The starting design is an antibody Fv, made of a heavy and a light variable domain, set against a copper chaperone from Burkholderiales (the sequence may represent one domain of the protein). All structures here are models, and every effect on binding is predicted from them rather than measured. Residues are numbered sequentially along each chain, not by an antibody convention.

Target sequence: MNTEHTFQVPDLSCGHCVASVTKALAPLGAQVQADPTTKQVRVSAPESVGRDRLVQALQAAGYPPAEG

Starting design: VH: EVQLVESGAEVKKPGASVKVSCKASGYIYEFSRIHWVRQAPGQRLEWMGWIILDRGKTKYSQKFQDRVTITRDTSASTAYMELSSLRSEDTAIYYCARSDAILDLDDGYVRLSPFGYWGQGTLVTVSS VL: QSALTQPASVSGSPGQSITISCTGTSSDIGGSDYISWFQQHPGKAPKLMLYDVSKRPSGVSSRFSGSKSGNTASLTISGLQAEDEADYYCSSNDNSFIYVFGGGTKLTVL

Structure prediction before any mutation:
Amino acid sequence: MNTEHTFQVPDLSCGHCVASVTKALAPLGAQVQADPTTKQVRVSAPESVGRDRLVQALQAAGYPPAEG
Amino acid sequence: EVQLVESGAEVKKPGASVKVSCKASGYIYEFSRIHWVRQAPGQRLEWMGWIILDRGKTKYSQKFQDRVTITRDTSASTAYMELSSLRSEDTAIYYCARSDAILDLDDGYVRLSPFGYWGQGTLVTVSS
Amino acid sequence: QSALTQPASVSGSPGQSITISCTGTSSDIGGSDYISWFQQHPGKAPKLMLYDVSKRPSGVSSRFSGSKSGNTASLTISGLQAEDEADYYCSSNDNSFIYVFGGGTKLTVL
């Protein structure tokens, strides 16, 4: 049902940023665990969402993942 | 309802700077961007940059990045665009515009539409 | 960096359909889902007519439609009316939200 994704998000700097990232991904049905120390964002999302949609959401929110 | 109100027209000499304001009224989404777009008389639209009002993150056009600074005052819901080292070619109408990029399941965004709200434009005239 | 290429002018008669093209590269048009179209009447700010290639904002007539094929996006206006006479601009952005506009097309309704 859900698929796990992991991202590095350099702009993730504090607890406020964790809340913002969570809010940005919530409309996709995603659950988020983020660590502002490591900049790691772990996302559990429905299989139908796909990694590209999660990347677009992070980019649109101003928290682009670190990969090209 | 969302409105964007820009500051009044400016007349400047070459070498000076100009700072245009854009006050946003109504609800502002956390991820909303305020863009600055200019248009010289009879010319095309040129994107200059944007700012996310909530956290102040900016992005600039490569053409303008050496001369433009976009800032905000969150308490006043206002964005500012400052253009330095003015030349006669900078004579233009400067618009602010708002984009919301909130996701939805069908097309990736729950929106107000991108560039859906525009200010009235600010004429900046650069003459000696 | 590069501007998107639009024809300088197009014309049509009332009731006809016209199409305005917007050509770029694979990076700014072909690979982008973020293509918008704007209408601008003289002395007015631009108005968003289409976004995400083909989506219409609330209040925009269904006479306006959009499509993309290869590196060319298209705006089609059916049932042409006198008030459609305006300048039309396309834009695109990448996934880092860097934007570029086309050079604009003057639509004349004869």

The Fv sits across two helical stretches of the target and the neighbouring loops. In CDR-H1, heavy Glu30 reaches target Ser20 and Lys23, heavy Phe31 lies between the helices, and heavy Arg33 binds the backbone of target Gln59 and Ala60. In CDR-H2, heavy Arg55 and Lys57 meet the loop around target Gly62. Light Tyr34 hydrogen-bonds to target Gln56, while light Asn95 and Phe97 rest against target Gln59.

## Trial 1: heavy Glu30

Heavy E30I replaces a glutamate that hydrogen-bonds to target Ser20 and forms a salt bridge with Lys23. Predicted affinity is much lower, and the starting design remains the running best. The variant cannot be placed reliably on the target. Isoleucine can make neither polar interaction, which probably accounts for the loss.

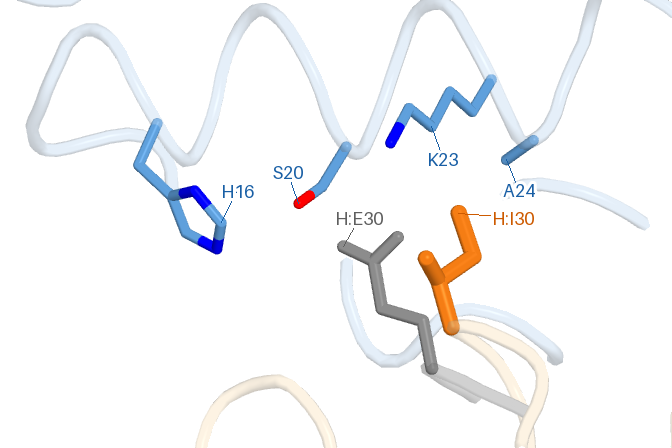
Heavy E30I beside target Ser20 and Lys23, with the old side chain gray, the new one orange and target residues blue. Dashes in these pictures mark polar contacts in a single prediction; the description keeps to bonds found in a majority of the models.

## Trial 2: heavy Phe31 and Gly108

Heavy F31D/G108N changes a ring lying against target Ser20, Ala24 and Ala61, and a CDR-H3 glycine that grazes Arg53. The pair gives far lower predicted affinity and is dropped. No dependable binding mode emerges. Burying a carboxylate among alanines should be costly, although the loop may also need glycine's flexibility.

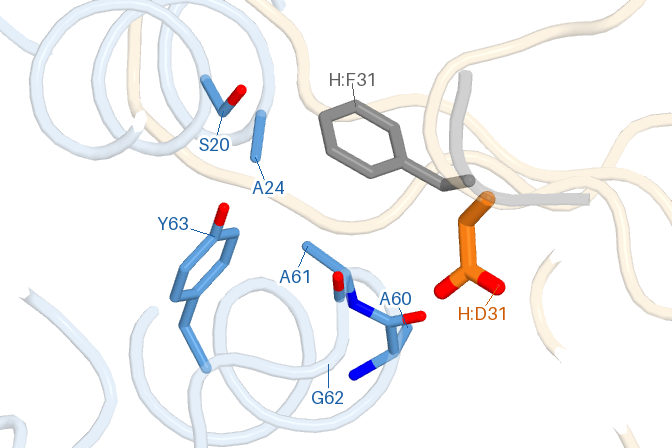
Heavy F31D, laid onto the earlier pose, near target Ser20, Ala24 and Ala61.

## Trial 3: heavy Lys57

Heavy Lys57 forms a salt bridge with target Asp11 and a hydrogen bond to the Gly62 backbone, and K57D reverses its charge. Predicted affinity falls sharply, so the lysine stays. The variant's position is uncertain, but aspartate would be expected to repel Asp11 and could not donate a hydrogen bond to a backbone carbonyl.

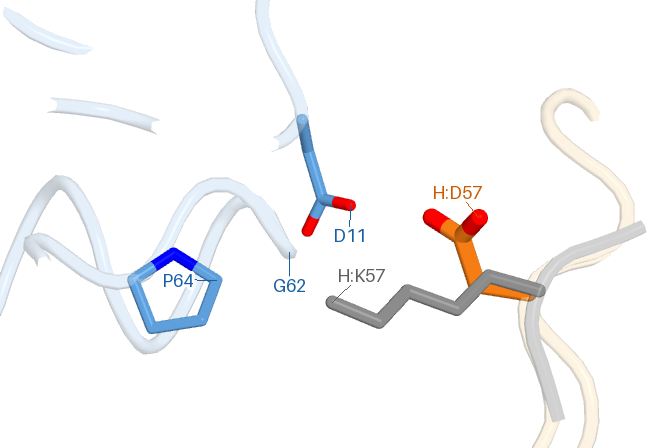
Heavy K57D, laid onto the earlier pose, near target Asp11 and Gly62.

## Trial 4: heavy Leu103

Heavy L103I alters a CDR-H3 leucine with no consistent target contact. Predicted affinity is essentially unchanged, and the edit is not kept. Ile103 leans on target Pro27, heavy Val110 meets Ala57 and heavy Asp54 hydrogen-bonds to His16, while light Asn95 leaves Gln59. These shifts seem to add little overall.

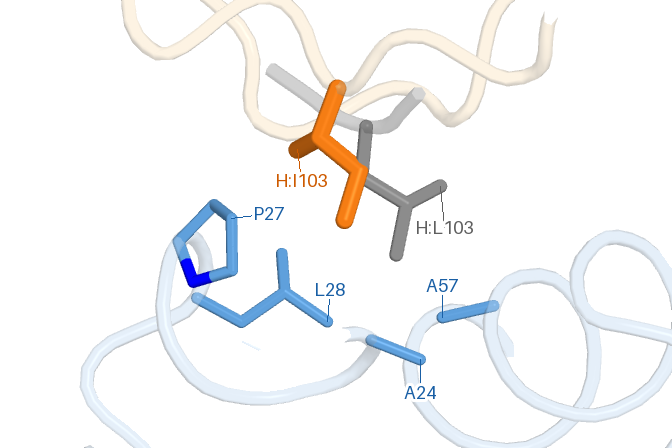
Heavy L103I near target Pro27, Leu28 and Ala57.

## Trial 5: heavy Arg55 and light Phe97

Heavy R55I is combined with light F97W. The arginine hydrogen-bonds to the backbone of target Gly62 and lies against Tyr63, and the phenylalanine covers Gln59 and Ala60. The result is a much lower predicted affinity, and neither edit is retained. The model finds no convincing arrangement. Losing the hydrogen bond or crowding the helix with a larger ring could each be responsible.

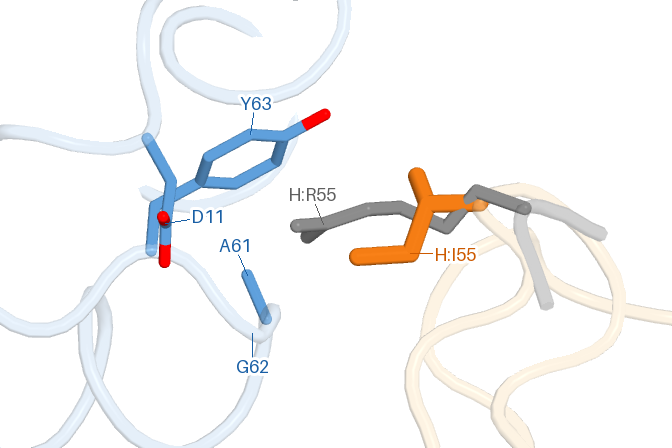
Heavy R55I near target Ala61, Gly62 and Tyr63.

## Trial 6: heavy Leu105

Heavy L105D puts a charge in place of a CDR-H3 leucine that has no lasting contact with the target. With predicted affinity about level, the starting design stands. Asp105 also stays unengaged, which may explain the tolerance. Elsewhere, heavy Asp54, Leu103 and Tyr109 reach target His16, Pro27 and Gln56 respectively, and light Asn95 loses Gln59.

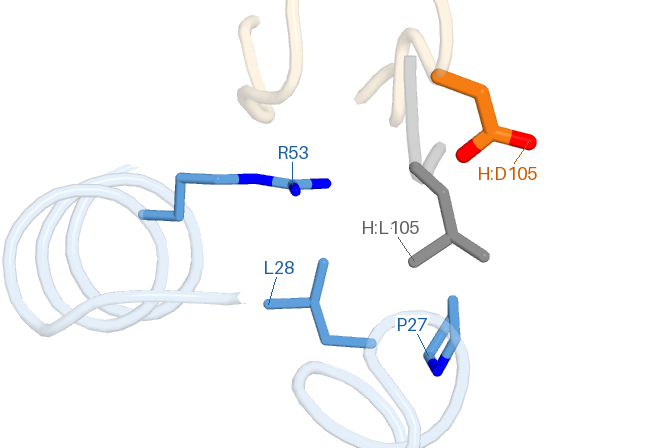
Heavy L105D near target Pro27, Leu28 and Arg53.

## Trial 7: heavy Arg55 and residues 103 to 105

Heavy R55N/L103V/D104Q/L105F shortens the residue touching target Gly62 and Tyr63 and rewrites three CDR-H3 positions that lack steady contacts. Predicted affinity is higher, and this variant becomes the running best.

Asn55 hydrogen-bonds to the backbone of target Ala61, while the new CDR-H3 residues still show no consistent contact. Heavy Ile52 now packs against Ala61, heavy Asp54 forms a salt bridge with Lys23, and heavy Phe31 trades Ser20 for Ala60. Light Tyr34 loses its bond to Gln56, and light Phe97 eases off Ala60. A shorter polar residue at 55 may let CDR-H2 settle closer, but no single edit can be credited.

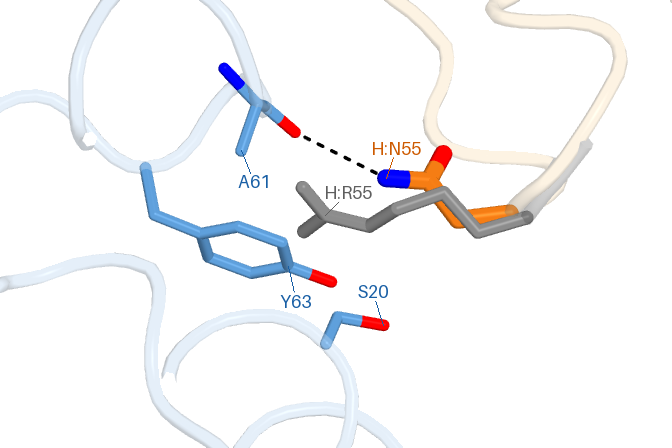
Heavy R55N, with the old binder laid onto the new pose, near target Ala61 and Tyr63.

## Trial 8: heavy Ile52 and light Phe97

Heavy I52V trims the side chain against target Ala61, and light F97Y adds a hydroxyl to a ring that only brushes Gln59 and Ala60. Together they leave predicted affinity far lower and are discarded. The complex is too uncertain to read. Valine may leave a gap, or the hydroxyl may be poorly accommodated.

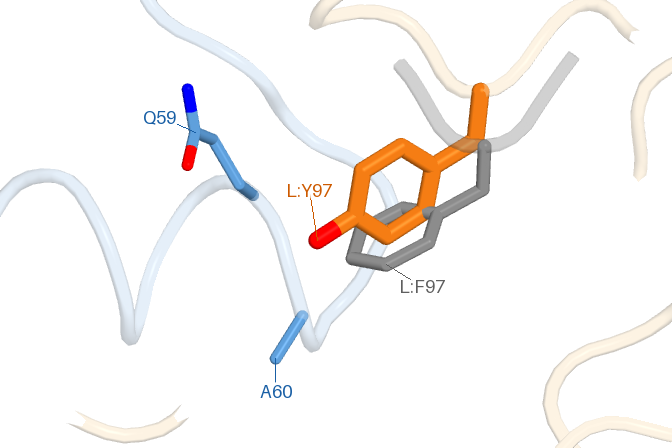
Light F97Y beside target Gln59 and Ala60.

## Trial 9: heavy Phe31

In the running best, heavy Phe31 covers target Ala24, Ala60 and Ala61. F31I keeps the position nonpolar but removes the ring. Predicted affinity drops steeply, and phenylalanine is retained. No reliable placement is found. Hydrophobicity alone appears insufficient, perhaps because a branched chain cannot span the alanines as a flat ring does.

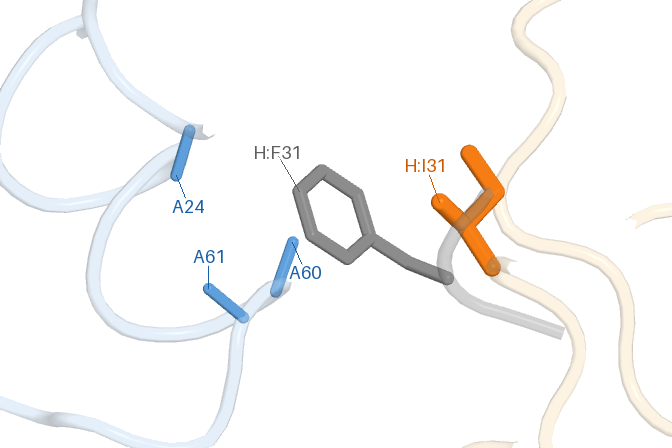
Heavy F31I, laid onto the earlier pose, near target Ala24, Ala60 and Ala61.

## Trial 10: heavy Phe31

Heavy F31V offers the same alanines a smaller branched side chain. Predicted affinity is again much lower, leaving the running best unchanged. This variant also lacks a well-defined position, consistent with valine being too short to bridge the helices.

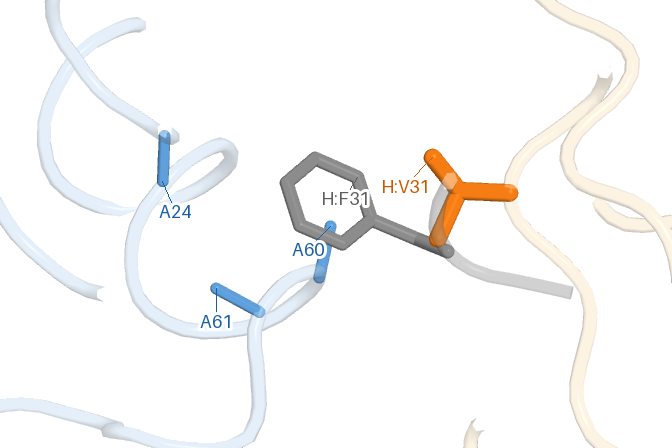
Heavy F31V, laid onto the earlier pose, near target Ala24, Ala60 and Ala61.

## Trial 11: heavy Asp54 and Asp107

Heavy D54W/D107V removes two acidic residues, the first paired with target Lys23 and the second without a regular partner. The variant has higher predicted affinity and takes over as the running best.

Trp54 lies against target Ser20 and Lys23, and Val107 just reaches Arg53. Light Tyr34 regains Gln56 and light Phe97 regains Ala60, while heavy Arg33 loses its bond to the Gln59 backbone and heavy Lys57 loses packing against Asp11. The gain could come from the new ring or from a less acidic CDR-H3, and this trial cannot separate them.

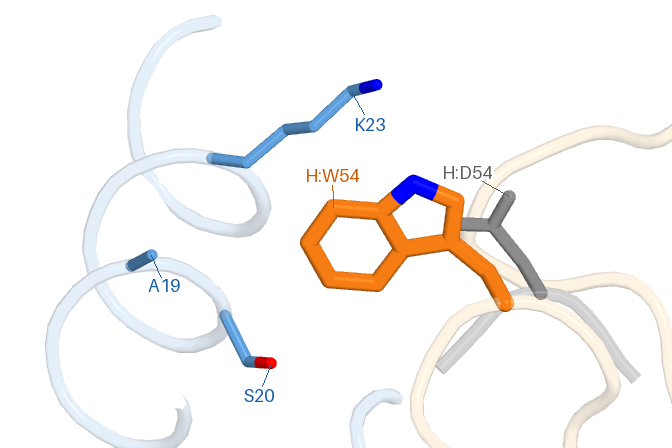
Heavy D54W beside target Ser20 and Lys23.

## Trial 12: heavy Tyr109 and light Tyr34

Heavy Y109A is paired with light Y34I. Tyr109 packs against target Gln56 and Ala60 and hydrogen-bonds to Gln56 through its backbone, while Tyr34 also hydrogen-bonds to Gln56. Predicted affinity is lower, and both tyrosines stay.

Ala109 keeps only its packing against Gln56, and Ile34 has no stable contact. Heavy Arg33 and Lys57 recover the contacts lost in trial 11, apparently too little to offset the weaker hold around Gln56 and Ala60.

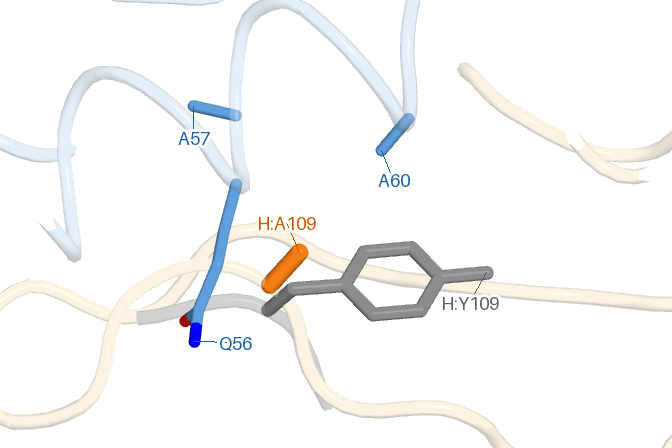
Heavy Y109A near target Gln56, Ala57 and Ala60.

## Trial 13: three heavy positions and light Asn95

Heavy R33S/F105Y/Y109G is combined with light N95L. Arg33 binds the backbone of target Ala60, Tyr109 holds Gln56 and Ala60, and Asn95 skims Gln59. In the running best, Phe105 packs against target Leu28, Pro46 and Val49, and its backbone hydrogen-bonds to Arg53.

A far lower predicted affinity rules the set out. The model cannot settle on a complex. Shortening Arg33, removing the ring at 109 and bringing a hydroxyl to a nonpolar patch are all plausible causes.

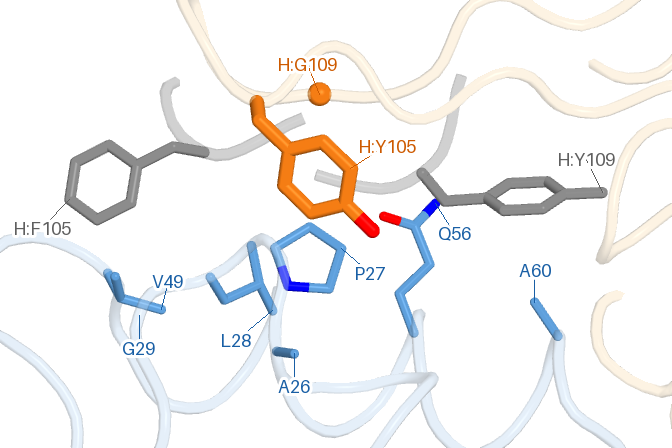
Heavy F105Y/Y109G, laid onto the earlier pose, near target Leu28, Val49, Gln56 and Ala60.

## Trial 14: heavy Tyr109

Heavy Y109W enlarges the ring that rests on target Gln56 and Ala60. Predicted affinity is much lower, and the edit is set aside. Trp109 keeps Ala60 but loses both the packing and the backbone hydrogen bond to Gln56. Light Tyr34 also lets go of Gln56, although the backbone of heavy Asp106 gains a bond to Arg53. The indole seems too bulky to sit as tyrosine does.

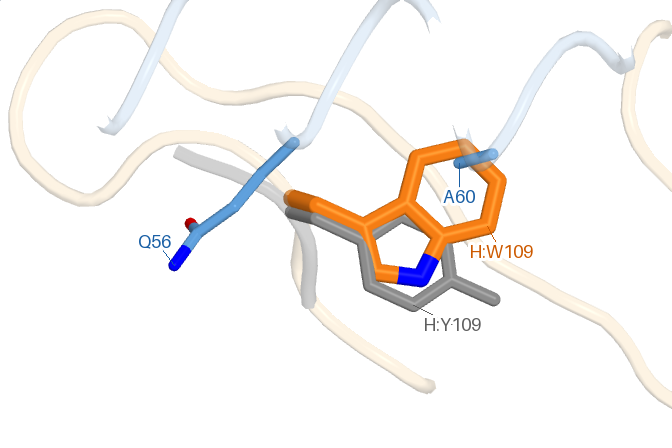
Heavy Y109W beside target Gln56 and Ala60.

## Trial 15: heavy Phe31 and Asp106

Heavy F31E/D106L changes the ring over target Ala24, Ala60 and Ala61 and an aspartate in glancing contact with Arg53. The running best holds, as predicted affinity is far lower. No trustworthy structure results. A charge on the alanine patch is the likely problem, given the other edits at 31, but D106L may contribute.

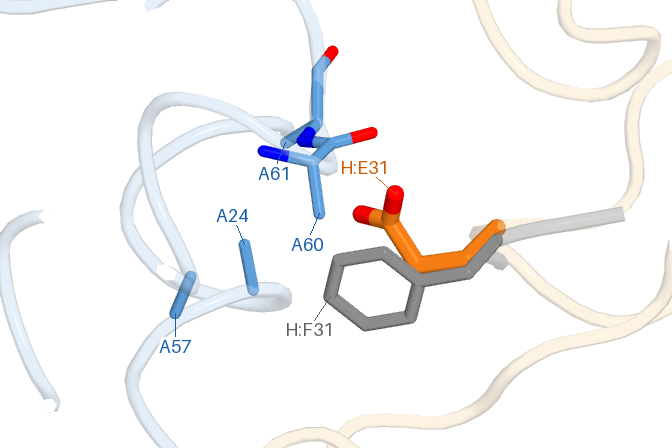
Heavy F31E, laid onto the earlier pose, near target Ala24, Ala60 and Ala61.

## Trial 16: heavy Trp54

Heavy W54D returns aspartate to the position where tryptophan lies against target Ser20 and Lys23. Predicted affinity is higher, making this the running best. The salt bridge with Lys23 re-forms, heavy Glu30 gains a hydrogen bond to the Ala24 backbone, and light Tyr34 releases Gln56. Charge pairing appears to suit Lys23 better than packing does.

This design differs from that of trial 7 only by heavy D107V, so the gain in trial 11 can be attributed to the valine. Its faint contact with target Arg53 in that trial does not explain the benefit.

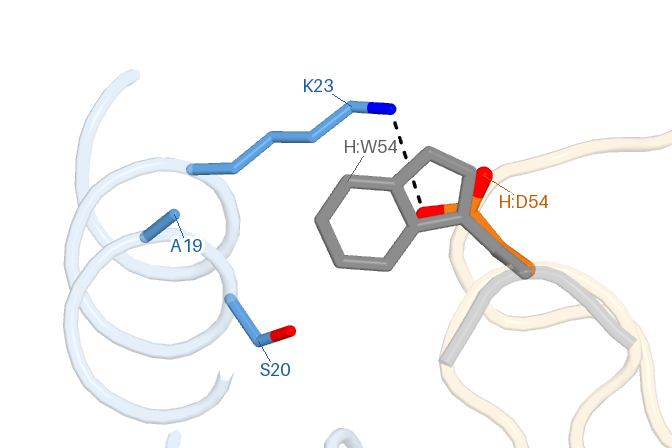
Heavy W54D beside target Ser20 and Lys23.

## The final design

The best design overall comes from trial 16 and carries heavy R55N/L103V/D104Q/L105F/D107V, with the light chain unchanged. Its predicted affinity is far higher than that of the start, and its interface is modelled with moderate confidence.

Final design: VH: EVQLVESGAEVKKPGASVKVSCKASGYIYEFSRIHWVRQAPGQRLEWMGWIILDNGKTKYSQKFQDRVTITRDTSASTAYMELSSLRSEDTAIYYCARSDAIVQFDVGYVRLSPFGYWGQGTLVTVSS VL: QSALTQPASVSGSPGQSITISCTGTSSDIGGSDYISWFQQHPGKAPKLMLYDVSKRPSGVSSRFSGSKSGNTASLTISGLQAEDEADYYCSSNDNSFIYVFGGGTKLTVL

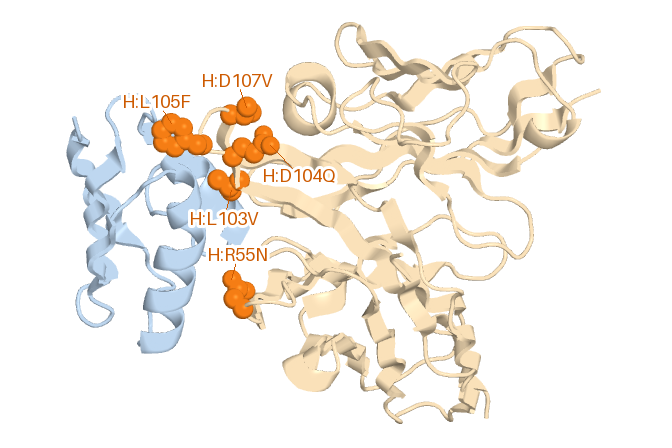
The final complex, with the target pale blue, the binder pale orange and side chains that differ from the start as orange spheres.

## What the target asks of a binder

The predictions favor nonpolar contact across the target's helices. Heavy Phe31 covers target Ala24, Ala60 and Ala61, supported by heavy Ile52 on Ala61. Heavy Tyr109 rests on Gln56 and Ala60, and light Phe97 on Gln59 and Ala60. CDR-H3 extends this surface, with Val103 against target Pro27, Leu28 and Ala57 and Phe105 against Leu28, Pro46 and Val49, although those two edits are never tested alone. Valine is also preferred to aspartate at heavy 107.

Around this core, the predictions favor complementary charges: acidic heavy Glu30 and Asp54 beside target Lys23, and basic heavy Lys57 facing Asp11. Hydrogen-bond donors at heavy 33, 55 and 57 meet the backbone of target Ala60, Ala61 and Gly62.

The same predictions argue against branched or acidic side chains at heavy 31, isoleucine at 30, a reversed charge at 57, and tryptophan at 54 or 109. Shrinking heavy Arg33, Ile52 or Tyr109, or altering light Phe97, also calls for caution, though those edits appear only in combination.